Designing a minibinder against nucleoid-associated protein Synpcc7942_0464

A tyrosine, the only one in its chain, marks a site built from helices, strands and loops on our target, the nucleoid-associated protein Synpcc7942_0464 of Synechococcus elongatus. Every structure and binding outcome here comes from computation, not experiment.

Target sequence: MAGKGFGFSLGKMKELADAFKKAQQVQEGAKQVQEDLNNMEIEGQAQGGLVKVWVSGNQEPLRAEIAPEALNEGAEVLSELVAAAMKDAYQKSTAAMKEKMEALTAGLGIPGL

Starting minibinder: MSELERNVRELREYLDRRIREYLRRSPDSIMVPAYYIVRNALDRAAAGLPPEAISPEEARRRARELFGR

Predicted complex (target, then binder):
């Protein structure tokens, strides 16, 4: 318990302090990543931009655009273009999330996040 | 009715059906505001108006006003 036991306990406390510090760094980094993703505008599109959909990096829908010339394509084609543009936007948003998280873990030296 | 007007009406009916289905079965789904922003873009394009950015919360609110809660 005295100096000898205290030396062993001190080494354990250093391990815990280091682990807590790394956890704080991950938490702070995750908050920044979340803010960055919220501020992104990611464009998905179909057929050369006849339909475009924008989402945030957190997959929140922001706006859409239908080119006036697209209105001549008929409702079935337009419906397919809408679905394709939505899919493209959400796939890009998922990729952005993955890239941001991978960059966070690489910068913190945390493998495999 | 012109072909353009018919295309707009038919697409709006499709989008409205999708919004109502999601509001009934999965009201918290992100597809509710997603279909609404496309519906809004359709109506603005048909009217010759520029696109409008709508927050997801506002889009969900407007969808609920049109079709239910």
């Amino acid at each position: 318990m005295a100096g000898k036991g205290f030396g062993f306990s001190l080494g354990k406390m250093k391990e815990l302090a280091d682990a807590f510090k790394k956890a704080q760094q991950v938490q702070e980094g995750a908050k920044q990543v979340q803010e960055d993703l919220n501020n992104m505008e990611i464009e998905g599109q179909a057929q050369g931009g006849l339909v475009k959909v924008w989402v945030s990096g957190n997959q929140e829908p922001l706006r859409a655009e239908i080119a006036p010339e697209a209105l001549n394509e008929g409702a079935e084609v337009l419906s397919e273009l809408v679905a394709a543009a939505m899919k493209d936007a959400y796939q890009k948003s998922t990729a952005a999330m993955k890239e941001k998280m991978e960059a966070l873990t690489a910068g913190l030296g945390i493998p495999g996040l | 009715m012109s072909e353009l007007e018919r295309n707009v009406r038919e697409l709006r009916e499709y989008l409205d059906r999708r919004i109502r289905e999601y509001l009934r079965r999965s009201p918290d789904s992100i597809m509710v505001p997603a279909y609404y922003i496309v519906r809004n873009a359709l109506d603005r394009a048909a009217a010759g108006l520029p696109p409008e950015a709508i927050s997801p919360e506002e889009a969900r609110r407007r969808a609920r006003e049109l079709f239910g809660r």

The starting binder cannot be placed reliably on the target. Each mutant carries one substitution in the binder and is compared with the reference, the best design so far.

1. I37L, in helix 2, is predicted to be, in a word, worse. Leucine keeps the size of isoleucine but moves its branch point outward. Neither version has a dependable placement, so contacts cannot explain the loss.

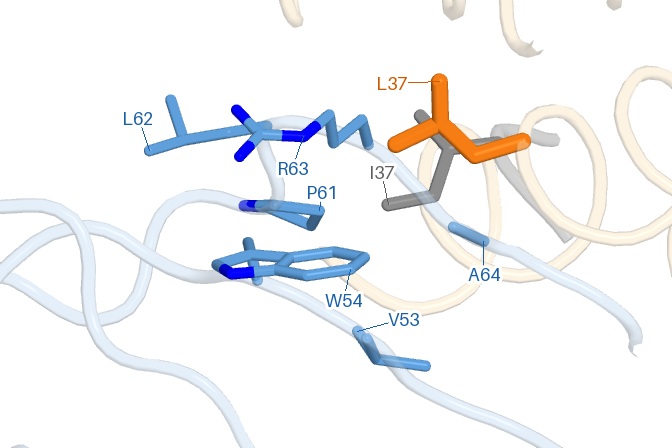
I37L is shown near target P61, L62, R63 and A64, with the old side chain gray, the new one orange and target residues blue. Throughout, dashed lines are the polar contacts of just the one model drawn; only those that persist from model to model count as bonds in the text.

2. For A34L, in helix 2, the computed verdict is an impaired binder. The larger hydrophobic side chain leaves the binding arrangement uncertain, and the cause of the decline is unclear.

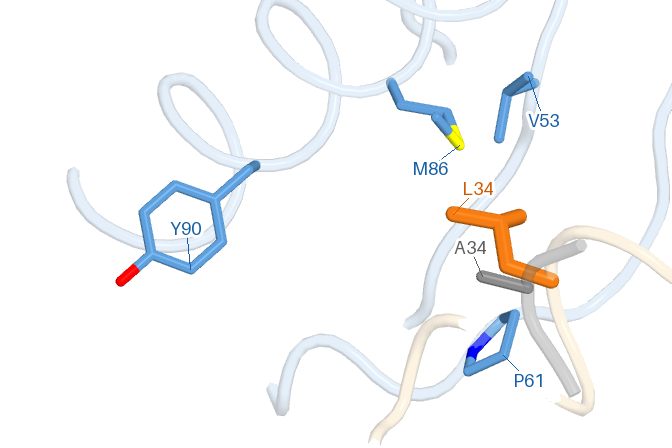
A34L is shown with target V53, P61, M86 and Y90.

3. With E10M, in helix 1, the mutant is a looser predicted binder than the reference. An acid gives way to a flexible nonpolar chain, but again there are no trustworthy contacts to interpret.

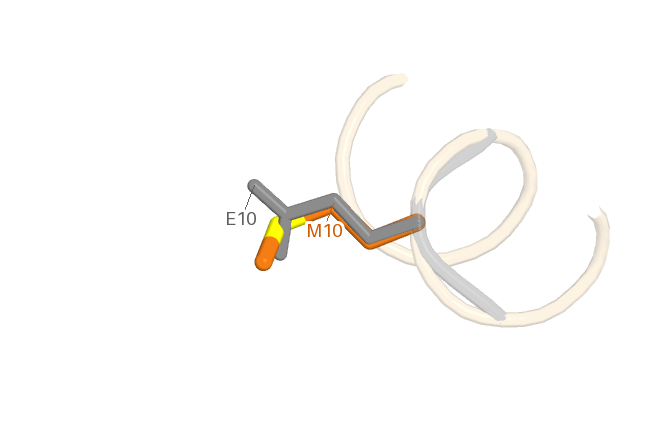
E10M is shown with the old binder overlaid on the new pose and no target residue near enough to draw.

4. The modelled consequence of L11F, in helix 1, is a large gain in binding. With leucine the binder has no settled position; with phenylalanine it docks, resting the ring against A75, L78, S79 and V82 on a target helix. The broad aromatic side chain probably covers this mostly nonpolar patch well enough to anchor the binder. This mutant becomes the reference.

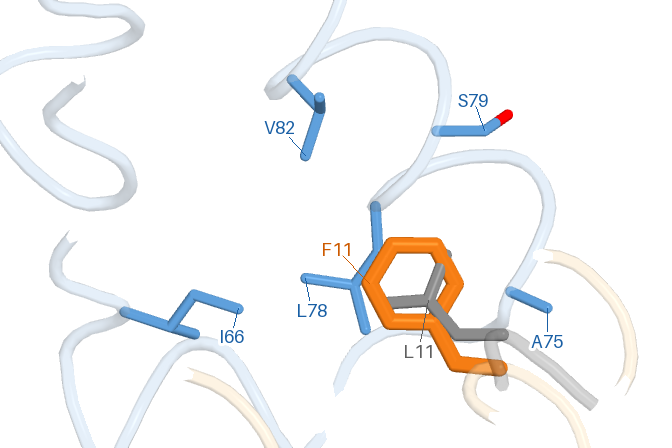
L11F is shown with target A75, L78, S79 and V82.

5. If we introduce L42F in helix 2, we see far looser predicted binding. The leucine lies against I66 on a target strand, whereas phenylalanine leaves the complex poorly defined. The same exchange that helps at position 11 seems to lack room here.

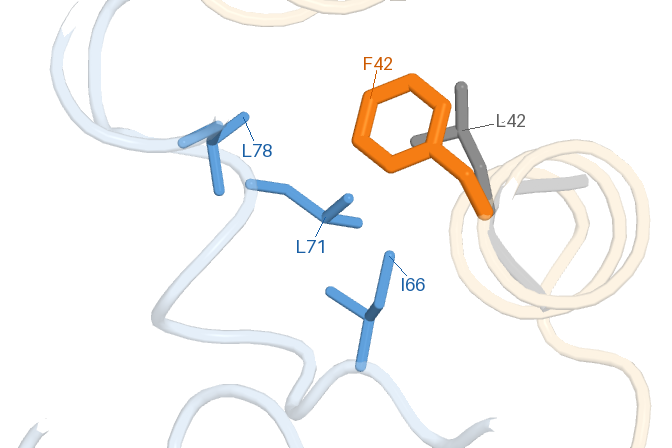
L42F is shown with target I66, L71 and L78.

6. A45Y, in helix 2, can be summed up as far worse in the prediction. The alanine also touches target I66, and with tyrosine the binder loses its reliable placement. An alanine in contact often marks a close approach between chains, which a ring would obstruct.

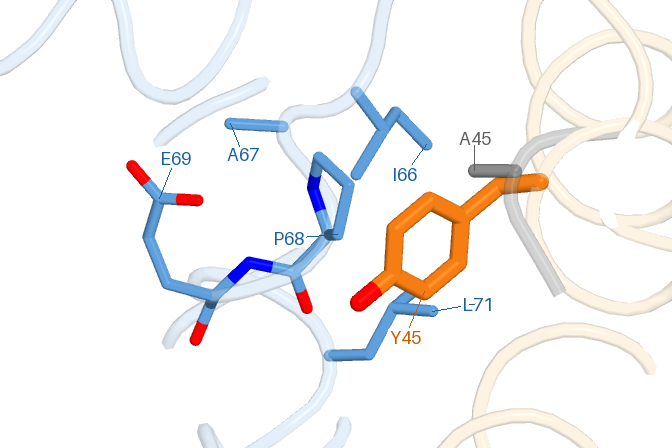
A45Y is overlaid on the earlier pose, with target I66, P68 and L71.

7. For L4R, in helix 1, the predicted verdict is an improved binder. Leucine contacts target L71; arginine keeps that contact and adds a hydrogen bond to the backbone of target P68. Its long aliphatic stem apparently does the job of leucine while its tip reaches a polar partner. L4R joins L11F in the reference.

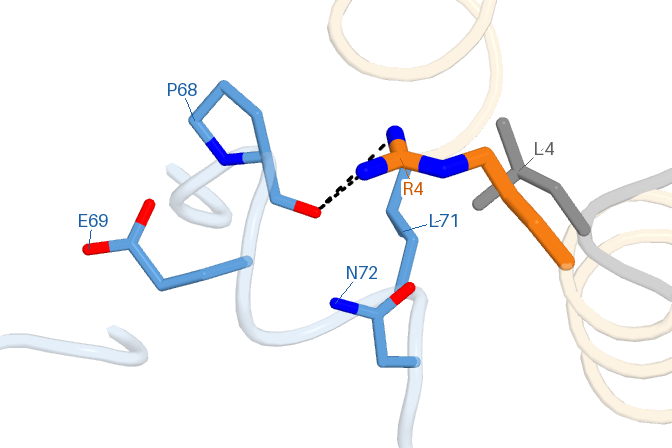
L4R is shown with target P68, E69, L71 and N72.

8. With F11R, in helix 1, the mutant is expected to bind far more loosely than the reference. The ring's contacts with target A75, L78, S79 and V82 give way to an uncertain arrangement. As leucine also fares poorly here, the patch seems to need a broad nonpolar surface, which a slender charged chain cannot supply.

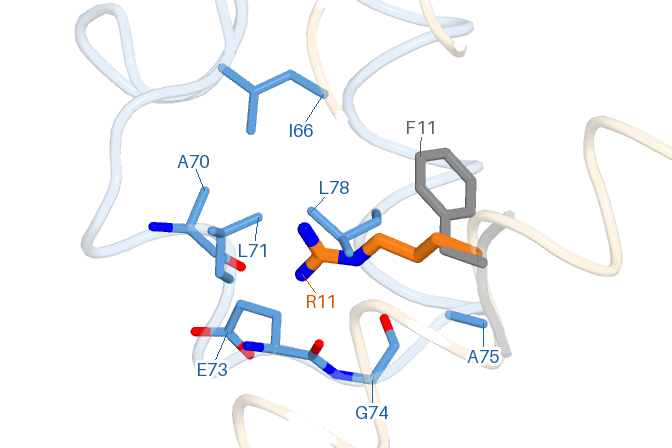
F11R is overlaid on the earlier pose, with target L71, A75 and L78.

9. The computed consequence of P51S, in the loop after helix 2, is a gain in binding. Proline simply rests against target E65. Serine touches both E65 and R63 of the target, and hydrogen-bonds to R63 through its backbone and its side chain. Its amide hydrogen and hydroxyl, both absent from proline, plausibly suit this polar stretch of strand. P51S is carried forward.

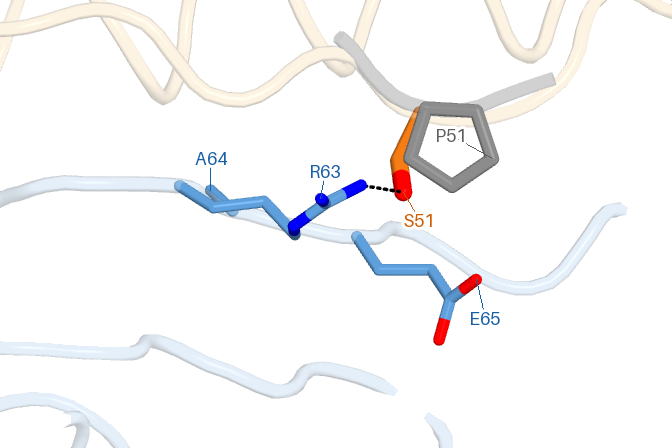
P51S is shown with target R63, A64 and E65.

10. If we introduce E3S in helix 1, predicted binding holds about steady. Neither side chain makes a lasting contact with the target, which likely explains why removing the charge matters little. The reference keeps glutamate.

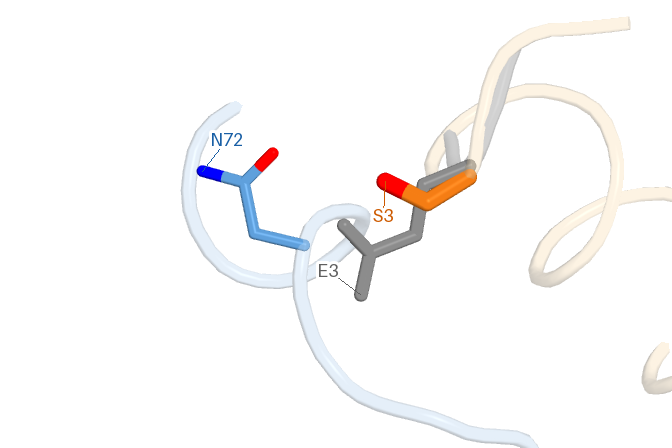
E3S is shown with target N72.

11. L42F, now on the reference carrying R4 and S51, is in short far worse in the model. Where leucine touches target I66, the ring also reaches target L71 and L78. Elsewhere, binder I30 gains contact with target Q59, and binder A45 with target L71. However, binder R4 loses its hydrogen bond to target P68, and binder V8 and A41 part from target L71 and I66, respectively. The ring appears to make room for itself at the expense of the surrounding fit.

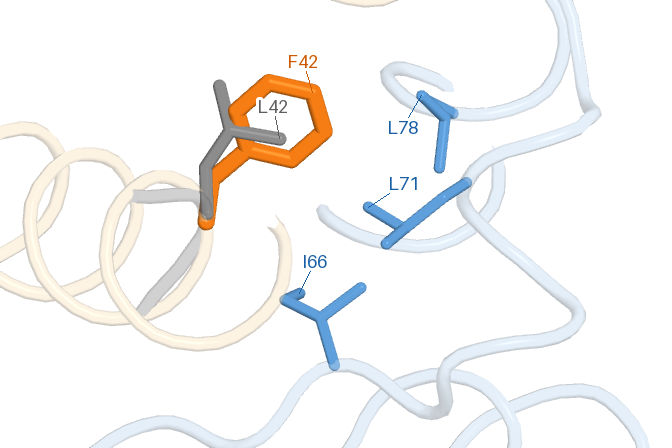
L42F is shown in this background with target I66, L71 and L78.

12. For S51R, in the loop, the computed verdict is a greatly impaired binder. Arginine meets target W54 and forms a salt bridge with target E65, but it gives up serine's hydrogen bonds to target R63 and brings a positive charge near that residue. The lost bonds and the repulsion probably outweigh the new attractions.

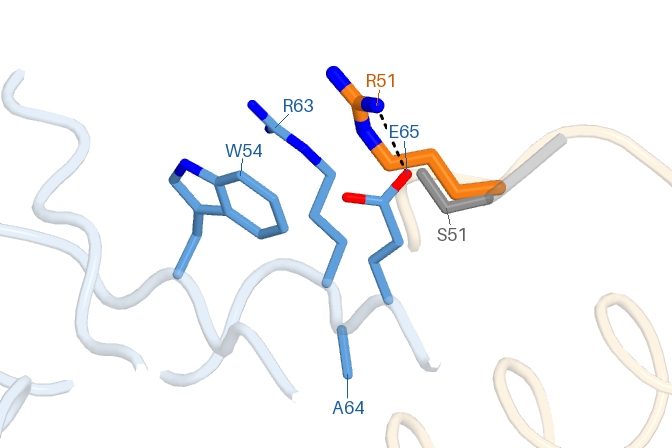
S51R is shown with target W54, R63 and E65.

13. With A34M, in helix 2, the mutant is predicted to bind about as tightly as the reference. Alanine touches target P61, and methionine also reaches target V53 and M86. Binder M31 gains contact with target M86, while binder I37 loses target L62. These changes may cancel, and alanine stays. Neither larger side chain tried here brings a benefit.

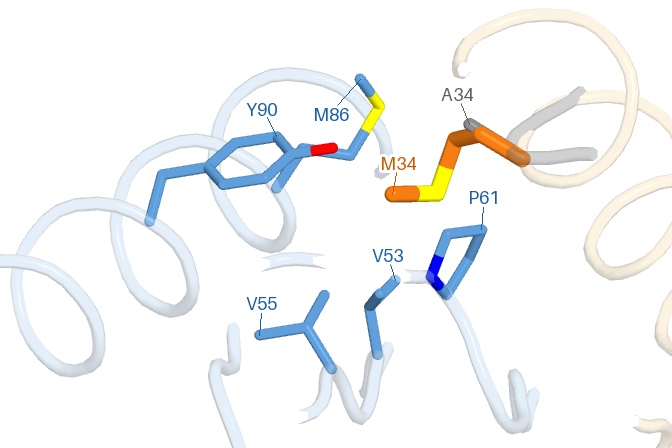
A34M is shown with target V53, P61, M86 and Y90.

14. The modelled consequence of A45F, in helix 2, is a large loss in binding. Alanine fits against target I66, but phenylalanine yields no credible docking. Because tyrosine behaves alike, ring bulk is a likelier culprit than the tyrosine hydroxyl.

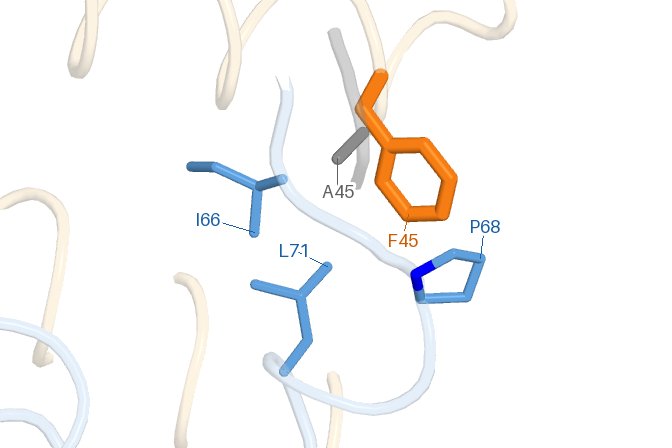
A45F is shown with target I66, P68 and L71.

15. If we introduce N7F in helix 1, we see much looser computed binding. Asparagine hydrogen-bonds to the backbone of target L71, N72 and E73, and lies against target E73 and G74. Phenylalanine touches target L71, G74, A75 and L78 but cannot make those bonds. Backbone groups tend to be exposed where a helix ends, and covering them without supplying a partner is probably costly.

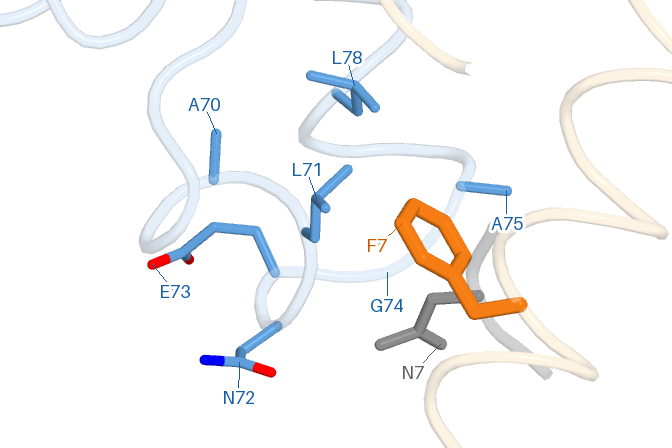
N7F is shown with target L71, N72, E73 and G74.

16. Y14H, in helix 1, is predicted to be, in a word, neutral. Tyrosine leans on target S79, while the smaller histidine only grazes it, suggesting that this contact contributes little. The reference keeps tyrosine.

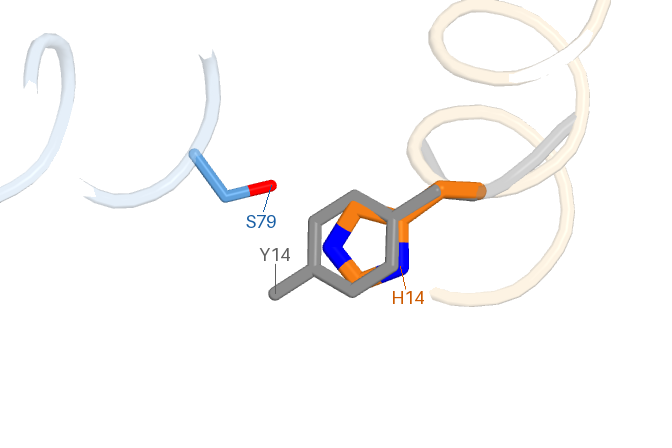
Y14H is shown with target S79.

17. For I30L, in helix 2, the modelled verdict is a roughly equivalent binder. Isoleucine meets E60 and P61 in a target loop, and leucine retains only E60. Exact side-chain shape seems unimportant here, and the substitution is not kept.

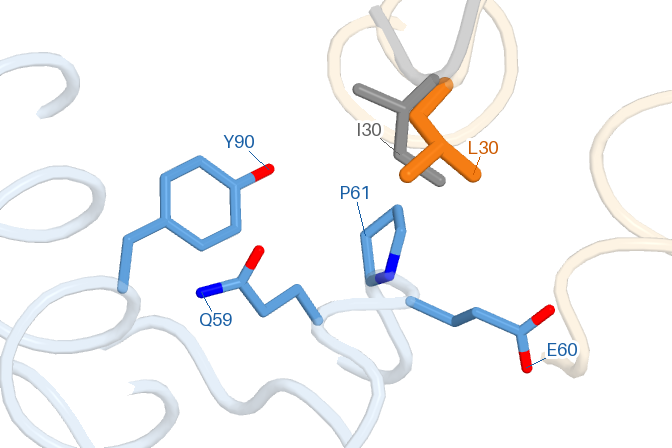
I30L is shown with target Q59, E60 and P61.

18. With I37Q, in helix 2, expected binding is about as tight as for the reference. Isoleucine lies along target P61, L62, R63 and A64. Glutamine loses A64 but hydrogen-bonds to the backbone of P61 and L62, while binder I30 and A41 pick up target Q59 and E65, respectively. Polar bonds may compensate for lost nonpolar contact, an option leucine lacks. Isoleucine stays.

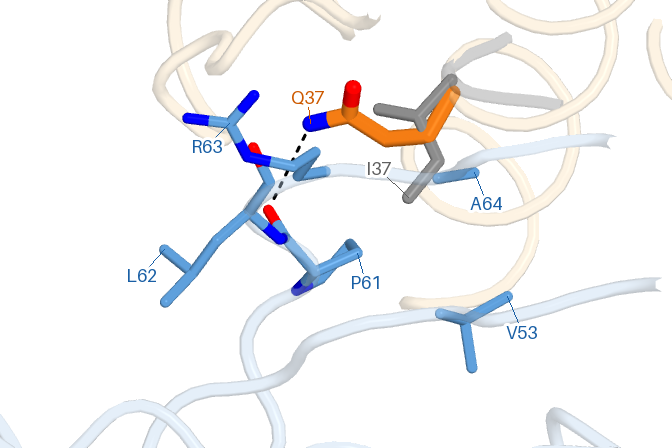
I37Q is shown with target P61, L62, R63 and A64.

19. The predicted consequence of I54L, in the loop after helix 2, is no real difference. Both residues form a backbone-to-backbone hydrogen bond with target L62, which presumably depends little on side-chain branching. The reference is unchanged.

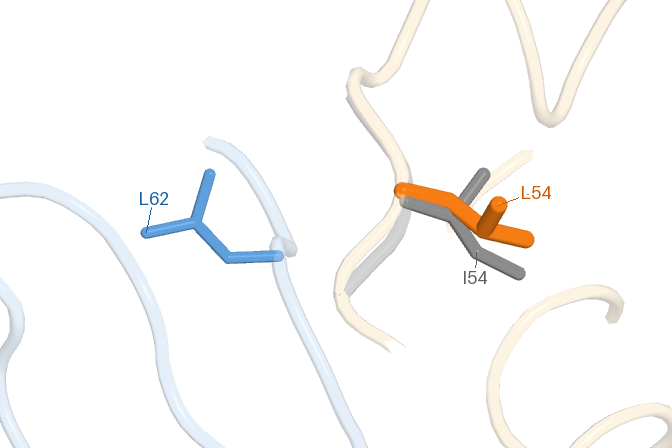
I54L is shown with target L62.

The best design overall combines L4R, L11F and P51S. It has a confidently modelled interface and is predicted to bind far better than the start.

Final sequence: MSERERNVREFREYLDRRIREYLRRSPDSIMVPAYYIVRNALDRAAAGLPSEAISPEEARRRARELFGR

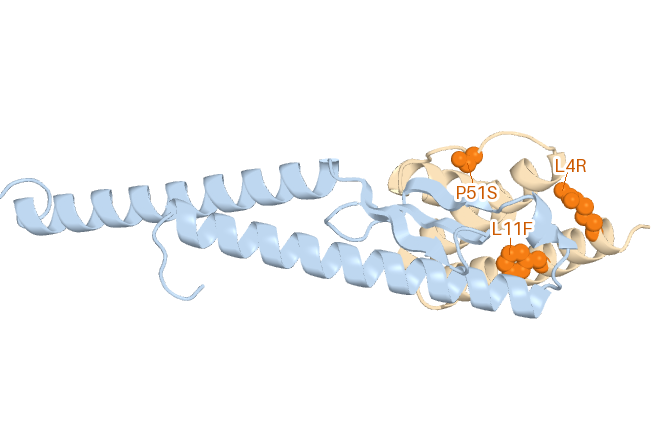
The final complex shows the target in pale blue and the binder in pale orange, with the L4R, L11F and P51S side chains as orange spheres.

What does this target want from a binder? Above all, the predictions favor phenylalanine at binder position 11, against target A75, L78, S79 and V82. They also favor well-placed hydrogen bonds: arginine at 4 reaching the backbone of target P68, asparagine at 7 meeting the backbone of target L71 to E73, and serine at 51 engaging target R63. Beside target I66, they prefer leucine at 42 and a small alanine at 45.

Binder positions 3, 14, 30, 34, 37 and 54 each tolerate a substitution without predicted gain, although leucine at 34 or 37 sets the starting design back. The changes the predictions disfavor most are aromatic rings at 7, 42 and 45, and arginine at 11 or 51. Added bulk is best avoided wherever it would crowd the approach to target I66 or displace these hydrogen bonds.